Mutating a minibinder against a DUF433 protein

A tyrosine on one of the target's helices marked the edge of the binding site, a mostly helical surface where leucines and glycines lay among charged side chains. The target was a DUF433 domain-containing protein from a Thermoleophilia bacterium.

Target sequence: MSNPLSLRLQGDALQRLWFQAKLAGMPPRTLAQRMLEEALRMAEHPEIRFSTGPTGRRATLRGCGLDVWEVVQVLRANSNDAAEVAASLEVPQQWIEACVAYYGAHPEEIDERLELERLEGERGLAAYQAGLDRLTG

The starting 94-residue minibinder: SEEEVRREVLEEARRVARDPGFRENLKFILESPNPQEGIALLRARINQVLRRNGVDIADFARRNYVSDPSLSSRSAADSMLFALVDRLRREFER

Computed backbone of the complex, before any changes:
């Protein structure tokens, strides 16, 4: 059972929320919930930020532009060896460990992203190979 | 400039090909059961270069490697990365 929280917003904060929600193309309640969740996650994971790109909202490392799912994928390709991955990506090992901690806390988010990337990768390979086949046909 | 970014991308791809783990698998990435895992390091390093230059990887791929407008942004980016793998394989087989 959830217990709703009611807040008195000061000044023009509600108006600013509605304006930002209109710009983002979503209901203001939805944007507020996302903003609060992301703020809580950033307090819990100080190395992590959130960005909007062509593929949606993404958890990213604050210092280098790597997405958390990208780091997890590199870990999987390298026997989950954080020190080796840090060397290969030329970043401090603590940033790799921060991605592992974020993944441990939010596995469904990262697993869903990894599955989407797997499917898109199959399409990308097929498109590349189809292009080569037309050049030879 | 776009030409300088293209040069930086190729230079970074060559640096990735010198990584011992990546180089060991380079010949087999396109035939592996998980080609997207095989390009994971390359994707991450190329994306770092492009982001430092303020360039989106899918936009870069569409301008320089992939003209098919029906591909999603992610598929276009990966198609470029597979083309880079093929190029790296040829360079390292001499």
């Amino acid at each position: 059972m959830s217990n709703p929280l009611s807040l008195r917003l000061q000044g023009d904060a509600l108006q600013r929320l509605w304006f930002q929600a209109k710009l983002a193309g979503m209901p203001p309640r939805t944007l507020a919930q996302r903003m609060l969740e992301e703020a809580l996650r950033m307090a819990e994971h100080p190395e992590i930020r959130f960005s909007t790109g062509p593929t949606g909202r993404r958890a990213t490392l604050r210092g280098c532009g790597l997405d958390v799912w990208e780091v997890v994928q590199v870990l999987r390709a390298n026997s989950n060896d954080a020190a080796e991955v840090a060397a290969s990506l030329e970043v401090p090992q603590q940033w790799i460990e921060a991605c592992v901690a974020y993944y441990g806390a939010h596995p469904e988010e990262i697993d869903e992203r990894l599955e989407l990337e797997r499917l898109e990768g199959e399409r990308g390979l097929a498109a590349y190979q189809a292009g080569l086949d037309r050049l030879t046909g | 400039s776009e030409e300088e970014v293209r040069r930086e991308v190729l230079e970074e791809a060559r640096r990735v090909a010198r990584d011992p783990g990546f180089r060991e698998n380079l010949k087999f990435i396109l035939e592996s059961p998980n080609p997207q895992e095989g390009i994971a390091l390359l994707r991450a390093r190329i994306n770092q270069v492009l982001r430092r230059n303020g360039v989106d990887i899918a936009d870069f791929a569409r301008r320089n490697y992939v003209s098919d407008p029906s591909l999603s942004s992610r598929s276009a980016a990966d198609s470029m990365l597979f083309a880079l793998v093929d190029r790296l394989r040829r360079e390292f087989e001499r």

All structures and outcomes here were computed, and no experiment backs them. Each candidate was made from the best design so far, called the template, and compared with it. Mutated residues always belong to the binder, and their contact partners to the target.

The first candidate had methionine in place of Leu30, which grazed Leu125 and Gln129, and glutamine in place of Arg45, which gripped Ser88 and Leu89 and formed a salt bridge with Glu90. Predicted binding was about the same, so the template stayed. Met30 packed on Leu125 and Tyr128, perhaps offsetting the bridge that Gln45 lost.

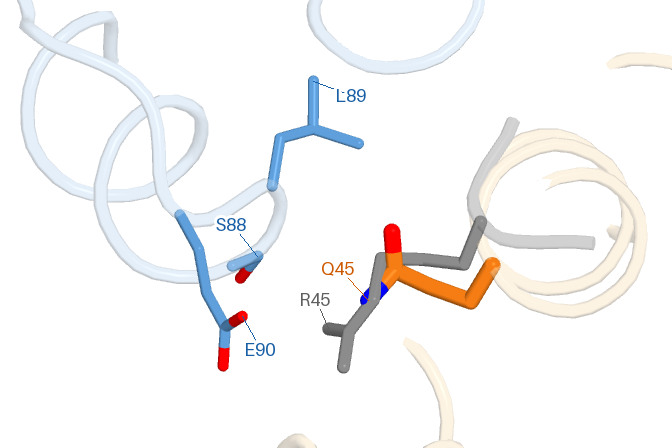
Glutamine in place of Arg45 near Ser88, Leu89 and Glu90, with the old side chain gray, the new one orange and target residues blue. In every panel, a dashed line is a polar contact in that particular model; the discussion ignores those that don't recur across predictions.

Next came glutamate in place of Gln48, which lay against Leu66, and leucine in place of Phe82, which covered Gly124, Leu125 and Tyr128. This was a far poorer predicted binder and was dropped. Glu48 left Leu66, and Leu82 kept only Leu125 and Tyr128. Either a charge beside a nonpolar residue or the loss of a broad ring could have been responsible.

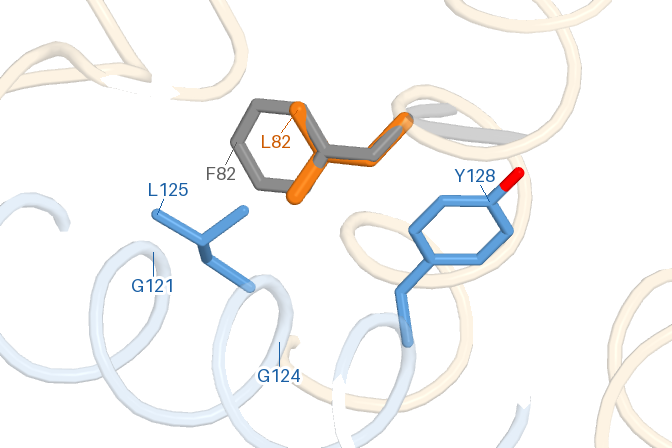
Leucine in place of Phe82, with Gly124, Leu125 and Tyr128.

The third candidate put arginine in place of Asp19 and serine in place of Asn47, residues that hydrogen-bonded to Ser88 and Glu70 respectively. It came out ahead in the prediction and became the template. Both bonds survived, Arg19 also packed on Ser88, and the binder's Gln48 gained a bond to the Leu89 backbone. Arginine's reach and charge may have suited this acidic neighborhood, though neither mutation was tested alone.

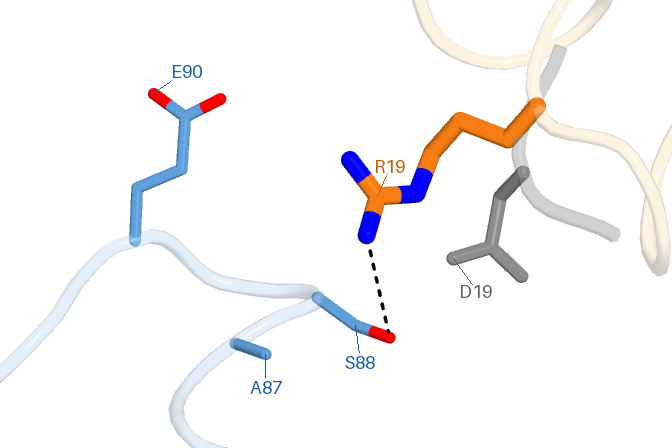
Arginine in place of Asp19, with Ala87, Ser88 and Glu90.

Leucine then went in place of both Ile39 and Val55, neither of which steadily touched the target. The pair was predicted to be harmless but no help, and was left behind. Neither leucine made steady contact either.

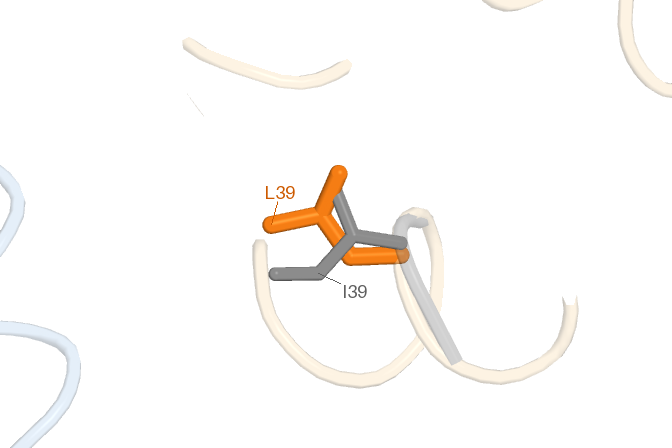
Leucine in place of Ile39, with no target residue close enough to draw.

Another candidate had phenylalanine in place of Leu30, which brushed Leu125, Tyr128 and Gln129, and tyrosine in place of Phe82, which spanned Gly124, Leu125 and Tyr128. Predicted binding hardly moved, and the template stood. Phe30 packed on Leu125, and Tyr82 on Leu125 and Tyr128. Like leucine before it, tyrosine lost Gly124, so that loss alone seemed a poor explanation for the earlier setback.

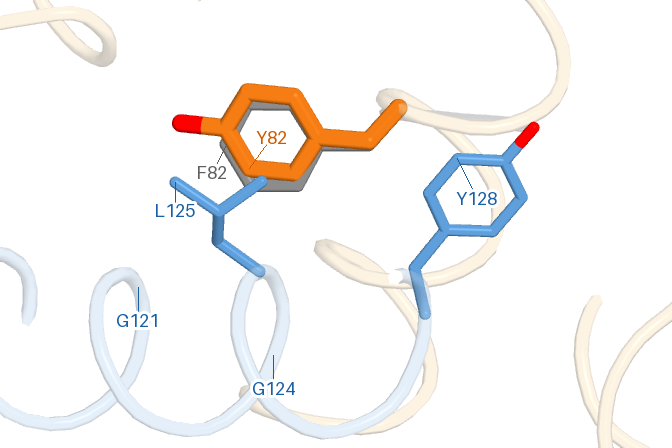
Tyrosine in place of Phe82, with Gly124, Leu125 and Tyr128.

Leucine in place of Asp56, which touched Pro54, came with arginine in place of Ser75, which hydrogen-bonded to Glu120 and rested on Arg123. By the model, this candidate was less likely to bind, and it was discarded. Leu56 made no steady contact, while Arg75 bridged to Glu120 but sat near the like-charged Arg123. The binder's Arg51, Ser72 and Arg74 also lost polar contacts, so the cost may have been spread out.

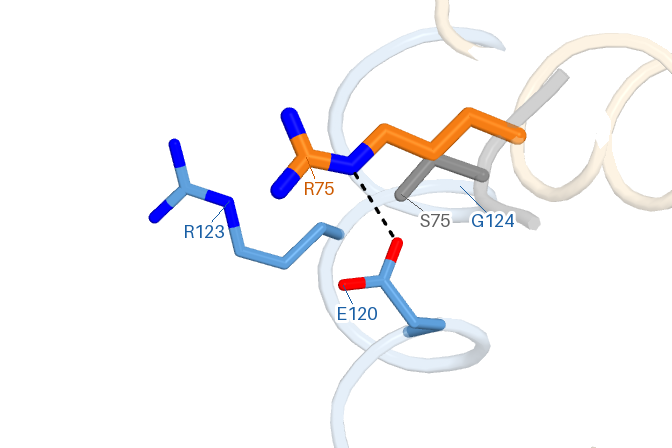
Arginine in place of Ser75, with Glu120, Arg123 and Gly124.

The seventh candidate carried histidine in place of Phe28, which had no steady contact, and tyrosine in place of Asp78, which bonded to the Gly121 backbone but lay near the negative Glu117. Predicted binding was stronger, making this the new template. His28 stayed off the interface, whereas Tyr78 hydrogen-bonded to Glu117 and packed on Glu117, Glu120 and Gly121. Trading repulsion for a ring over exposed glycine was a plausible reason, although His28 could have contributed indirectly.

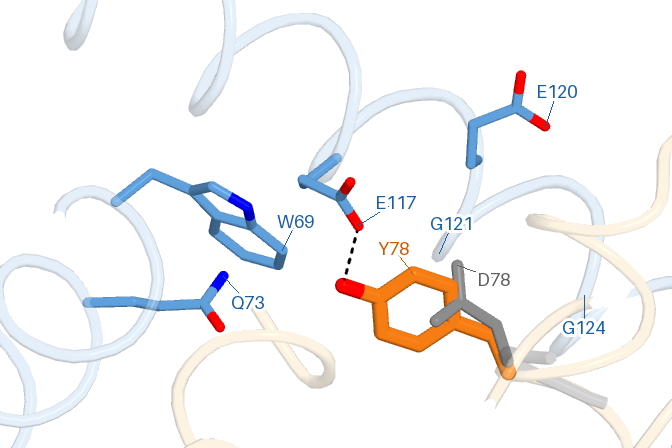
Tyrosine in place of Asp78, with Glu117, Glu120 and Gly121.

Glutamine in place of Arg19, the partner of Ser88, was paired with arginine in place of Glu37, which leaned on Arg76. The candidate finished level in the prediction and was not kept. Gln19 still bonded to Ser88 and packed on it, while Arg37 shifted to Ala77. Position 19 apparently did not need a positive charge.

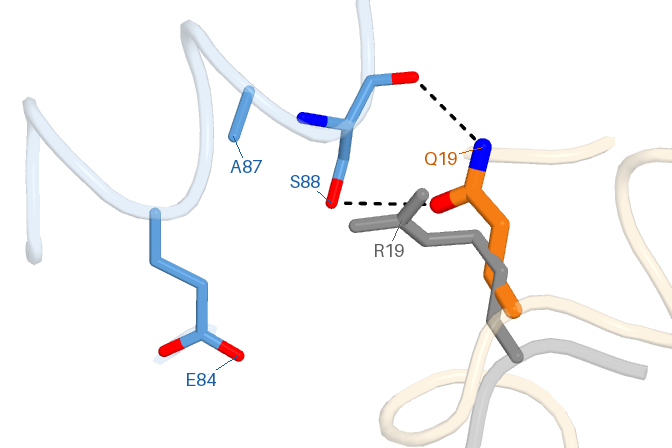
Glutamine in place of Arg19, with Glu84, Ala87 and Ser88.

Then came serine in place of Gln36, which touched Arg118, and glutamine in place of Arg51, which held Gly65 and bridged to Asp67 and Glu70 near the positive Arg58. Predicted binding was much the same, leaving the template unchanged. Ser36 only skimmed the target, and Gln51 just packed on Gly65. Relief from Arg58 and new salt bridges from the binder's Arg19 and Arg74 may have compensated.

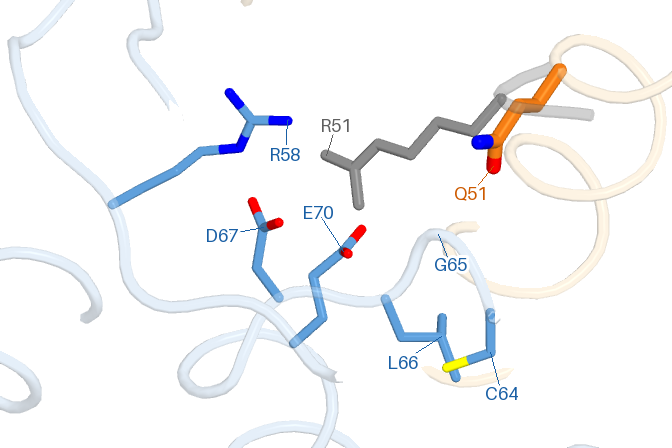
Glutamine in place of Arg51, with Arg58, Gly65, Asp67 and Glu70.

The tenth candidate had glutamate in place of Arg15, which bridged to Glu90, and again arginine in place of Ser75, which bonded to Glu120. It was about as likely to bind, by the model, and was set aside. Glu15 lost contact, and Arg75 again combined attraction to Glu120 with closeness to Arg123. Arginine there was evidently tolerable in some settings, so it could not simply be blamed for the earlier decline.

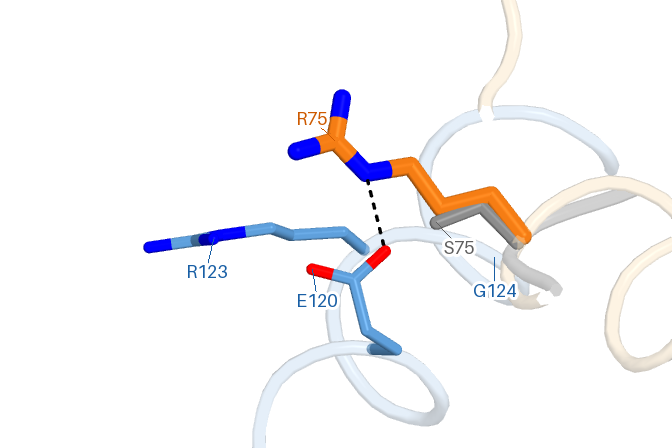
Arginine in place of Ser75, beside Glu120 and Arg123.

Glutamate in place of Ala44, which lightly touched Leu66, Val74 and Leu89, accompanied valine in place of Asp86, which hydrogen-bonded to Tyr128 and packed on it. The candidate fell far behind in the prediction and was rejected. The model could not place it reliably, so its contacts were unknown. Pushing a charge into a nonpolar patch, removing the tyrosine's bonding partner, or both could explain this.

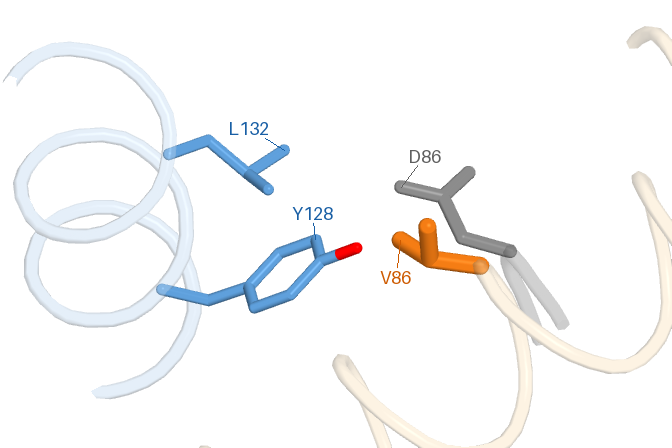
Valine in place of Asp86, laid onto the template's pose, with Tyr128 and Leu132.

Aspartate in place of Glu37, which rested on Arg76, was tried with glutamate in place of Ser72, which bonded to Glu120. The pair was predicted to be neutral and was not adopted. Asp37 made only glancing contacts. Glu72 bridged to Arg123 but neared Glu120, so attraction and repulsion may have cancelled.

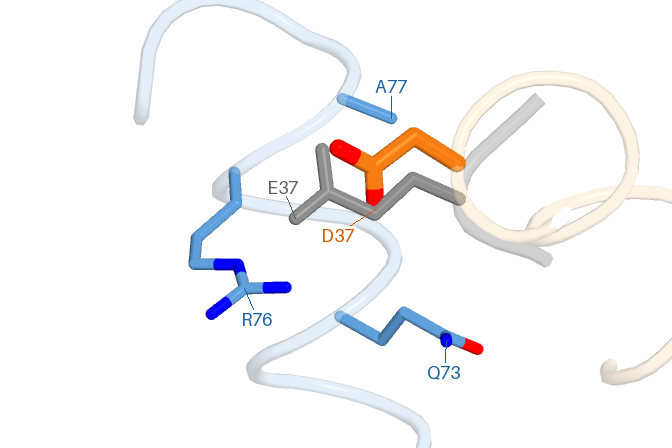
Aspartate in place of Glu37, with Gln73, Arg76 and Ala77.

The next mutations were histidine in place of Gln36, which lay on Arg118, and serine in place of Arg74, which touched Thr55 and Glu120 and bridged to Glu117 near Arg113. Predicted binding held steady, as did the template. His36 kept the Arg118 contact. Ser74 bonded to Glu117 and packed on Glu120, apparently an adequate substitute that avoided the like charge.

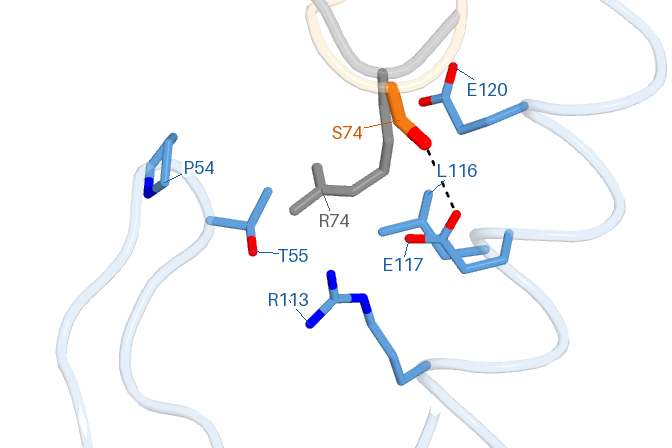
Serine in place of Arg74, with Thr55, Arg113, Glu117 and Glu120.

Alanine in place of Pro35, which packed on Leu125, came with lysine in place of Gln36, the neighbor of Arg118. Predicted binding was weaker, and the candidate was dropped. Ala35 scarcely reached Leu125, Lys36 moved to Gly121 and Glu122, and the binder's Tyr78 lost its packing on Glu117. Since position 36 had tolerated serine and histidine, suspicion fell on the lost proline, though lysine was not cleared.

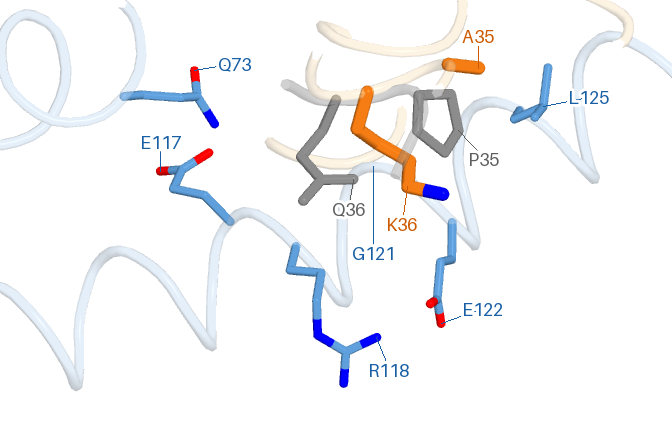
Lysine in place of Gln36 and alanine in place of Pro35, with Arg118, Gly121, Glu122 and Leu125.

Leucine then went in place of both Val55 and Phe92, neither in steady contact with the target. This was a better predicted binder and became the template. The leucines made no steady contact either, but the binder's Arg74 moved its salt bridge from Glu117 to Glu120, away from Arg113, and its Ser79 bonded to the Gly124 backbone. Leu55 had brought no gain in an earlier pairing, hinting at an indirect effect involving Leu92, but the contacts did not settle the cause.

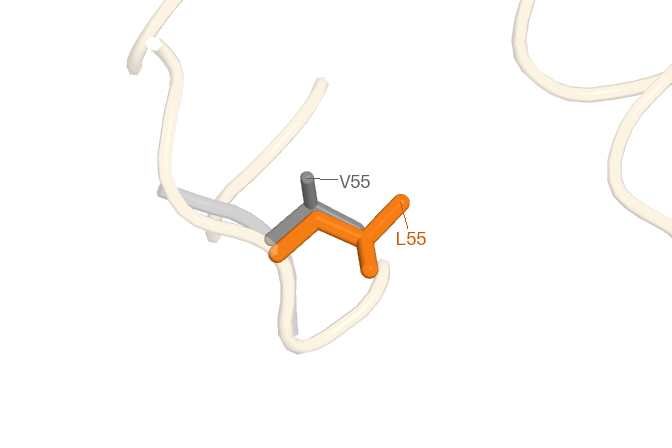
Leucine in place of Val55, with no target residue near enough to show.

Threonine in place of Arg51, which held Gly65, Asp67 and Glu70, was combined with valine in place of Tyr78, which covered Glu117, Glu120 and Gly121. The pair was predicted to be harmful and was discarded. Thr51 kept only its packing on Gly65, and Val78 touched Gly121 and Gly124 but neither glutamate. Gln51 had shed the same bridges without evident cost, so losing the tyrosine seemed the likelier cause.

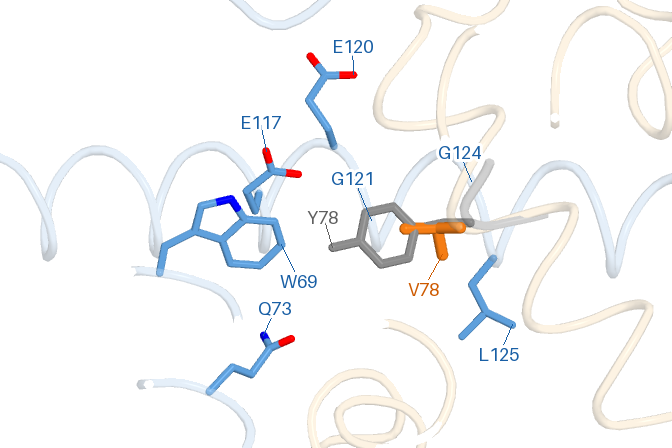
Valine in place of Tyr78, with Glu117, Glu120, Gly121 and Gly124.

Aspartate in place of Glu37, which lay on Arg76 and Ala77, returned alongside tyrosine in place of Phe82, which lay on Gly124, Leu125 and Tyr128. The candidate came out even in the prediction, and the template remained. Asp37 kept Ala77, and Tyr82 kept Leu125 and Tyr128, again suggesting that either aromatic ring would serve.

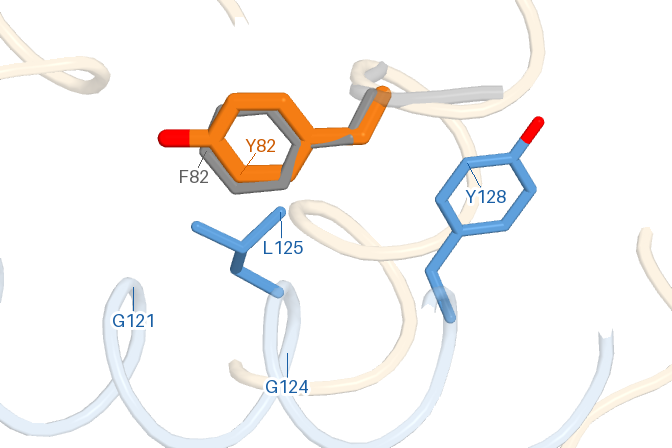
Tyrosine in place of Phe82, beside Gly124, Leu125 and Tyr128.

The best design was therefore the fifteenth candidate, carrying Arg19, His28, Ser47, Leu55, Tyr78 and Leu92. It was a far better predicted binder than the start, with a confidently modelled interface.

Final sequence: SEEEVRREVLEEARRVARRPGFRENLKHILESPNPQEGIALLRARISQVLRRNGLDIADFARRNYVSDPSLSSRSAAYSMLFALVDRLRRELER

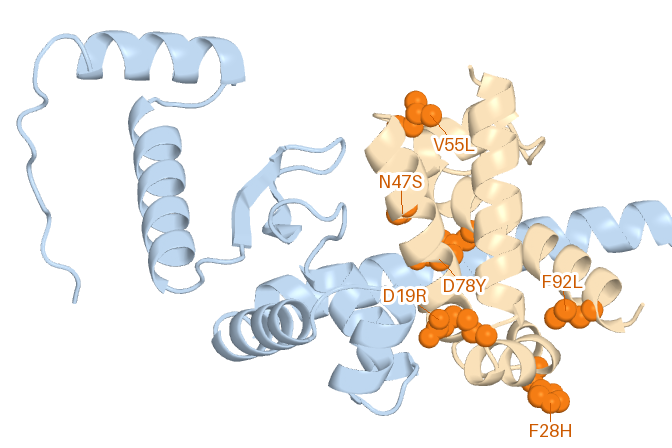
The whole final complex, with the target pale blue, the binder pale orange and side chains that differ from the start as orange spheres.

Although every mutation was judged in a pair, the predictions favored clear features. Along the target helix from Glu117 to Tyr128, they favored tyrosine at binder position 78, an aromatic ring at 82, proline at 35 against Leu125, and aspartate at 86 bonding to Tyr128. Near the target's Leu66, Val74 and Leu89, they favored keeping the binder's small Ala44 and neutral Gln48, with a long polar side chain at 19 reaching Ser88. Individual salt bridges from binder positions 15, 45, 51 and 74 looked replaceable, and charges added between the target's Glu120 and Arg123 brought no predicted gain. The changes to avoid were those seen in poorer predicted binders, chiefly glutamate at 44 or 48, smaller side chains at 35, 78 or 82, and loss of the hydrogen bond to Tyr128.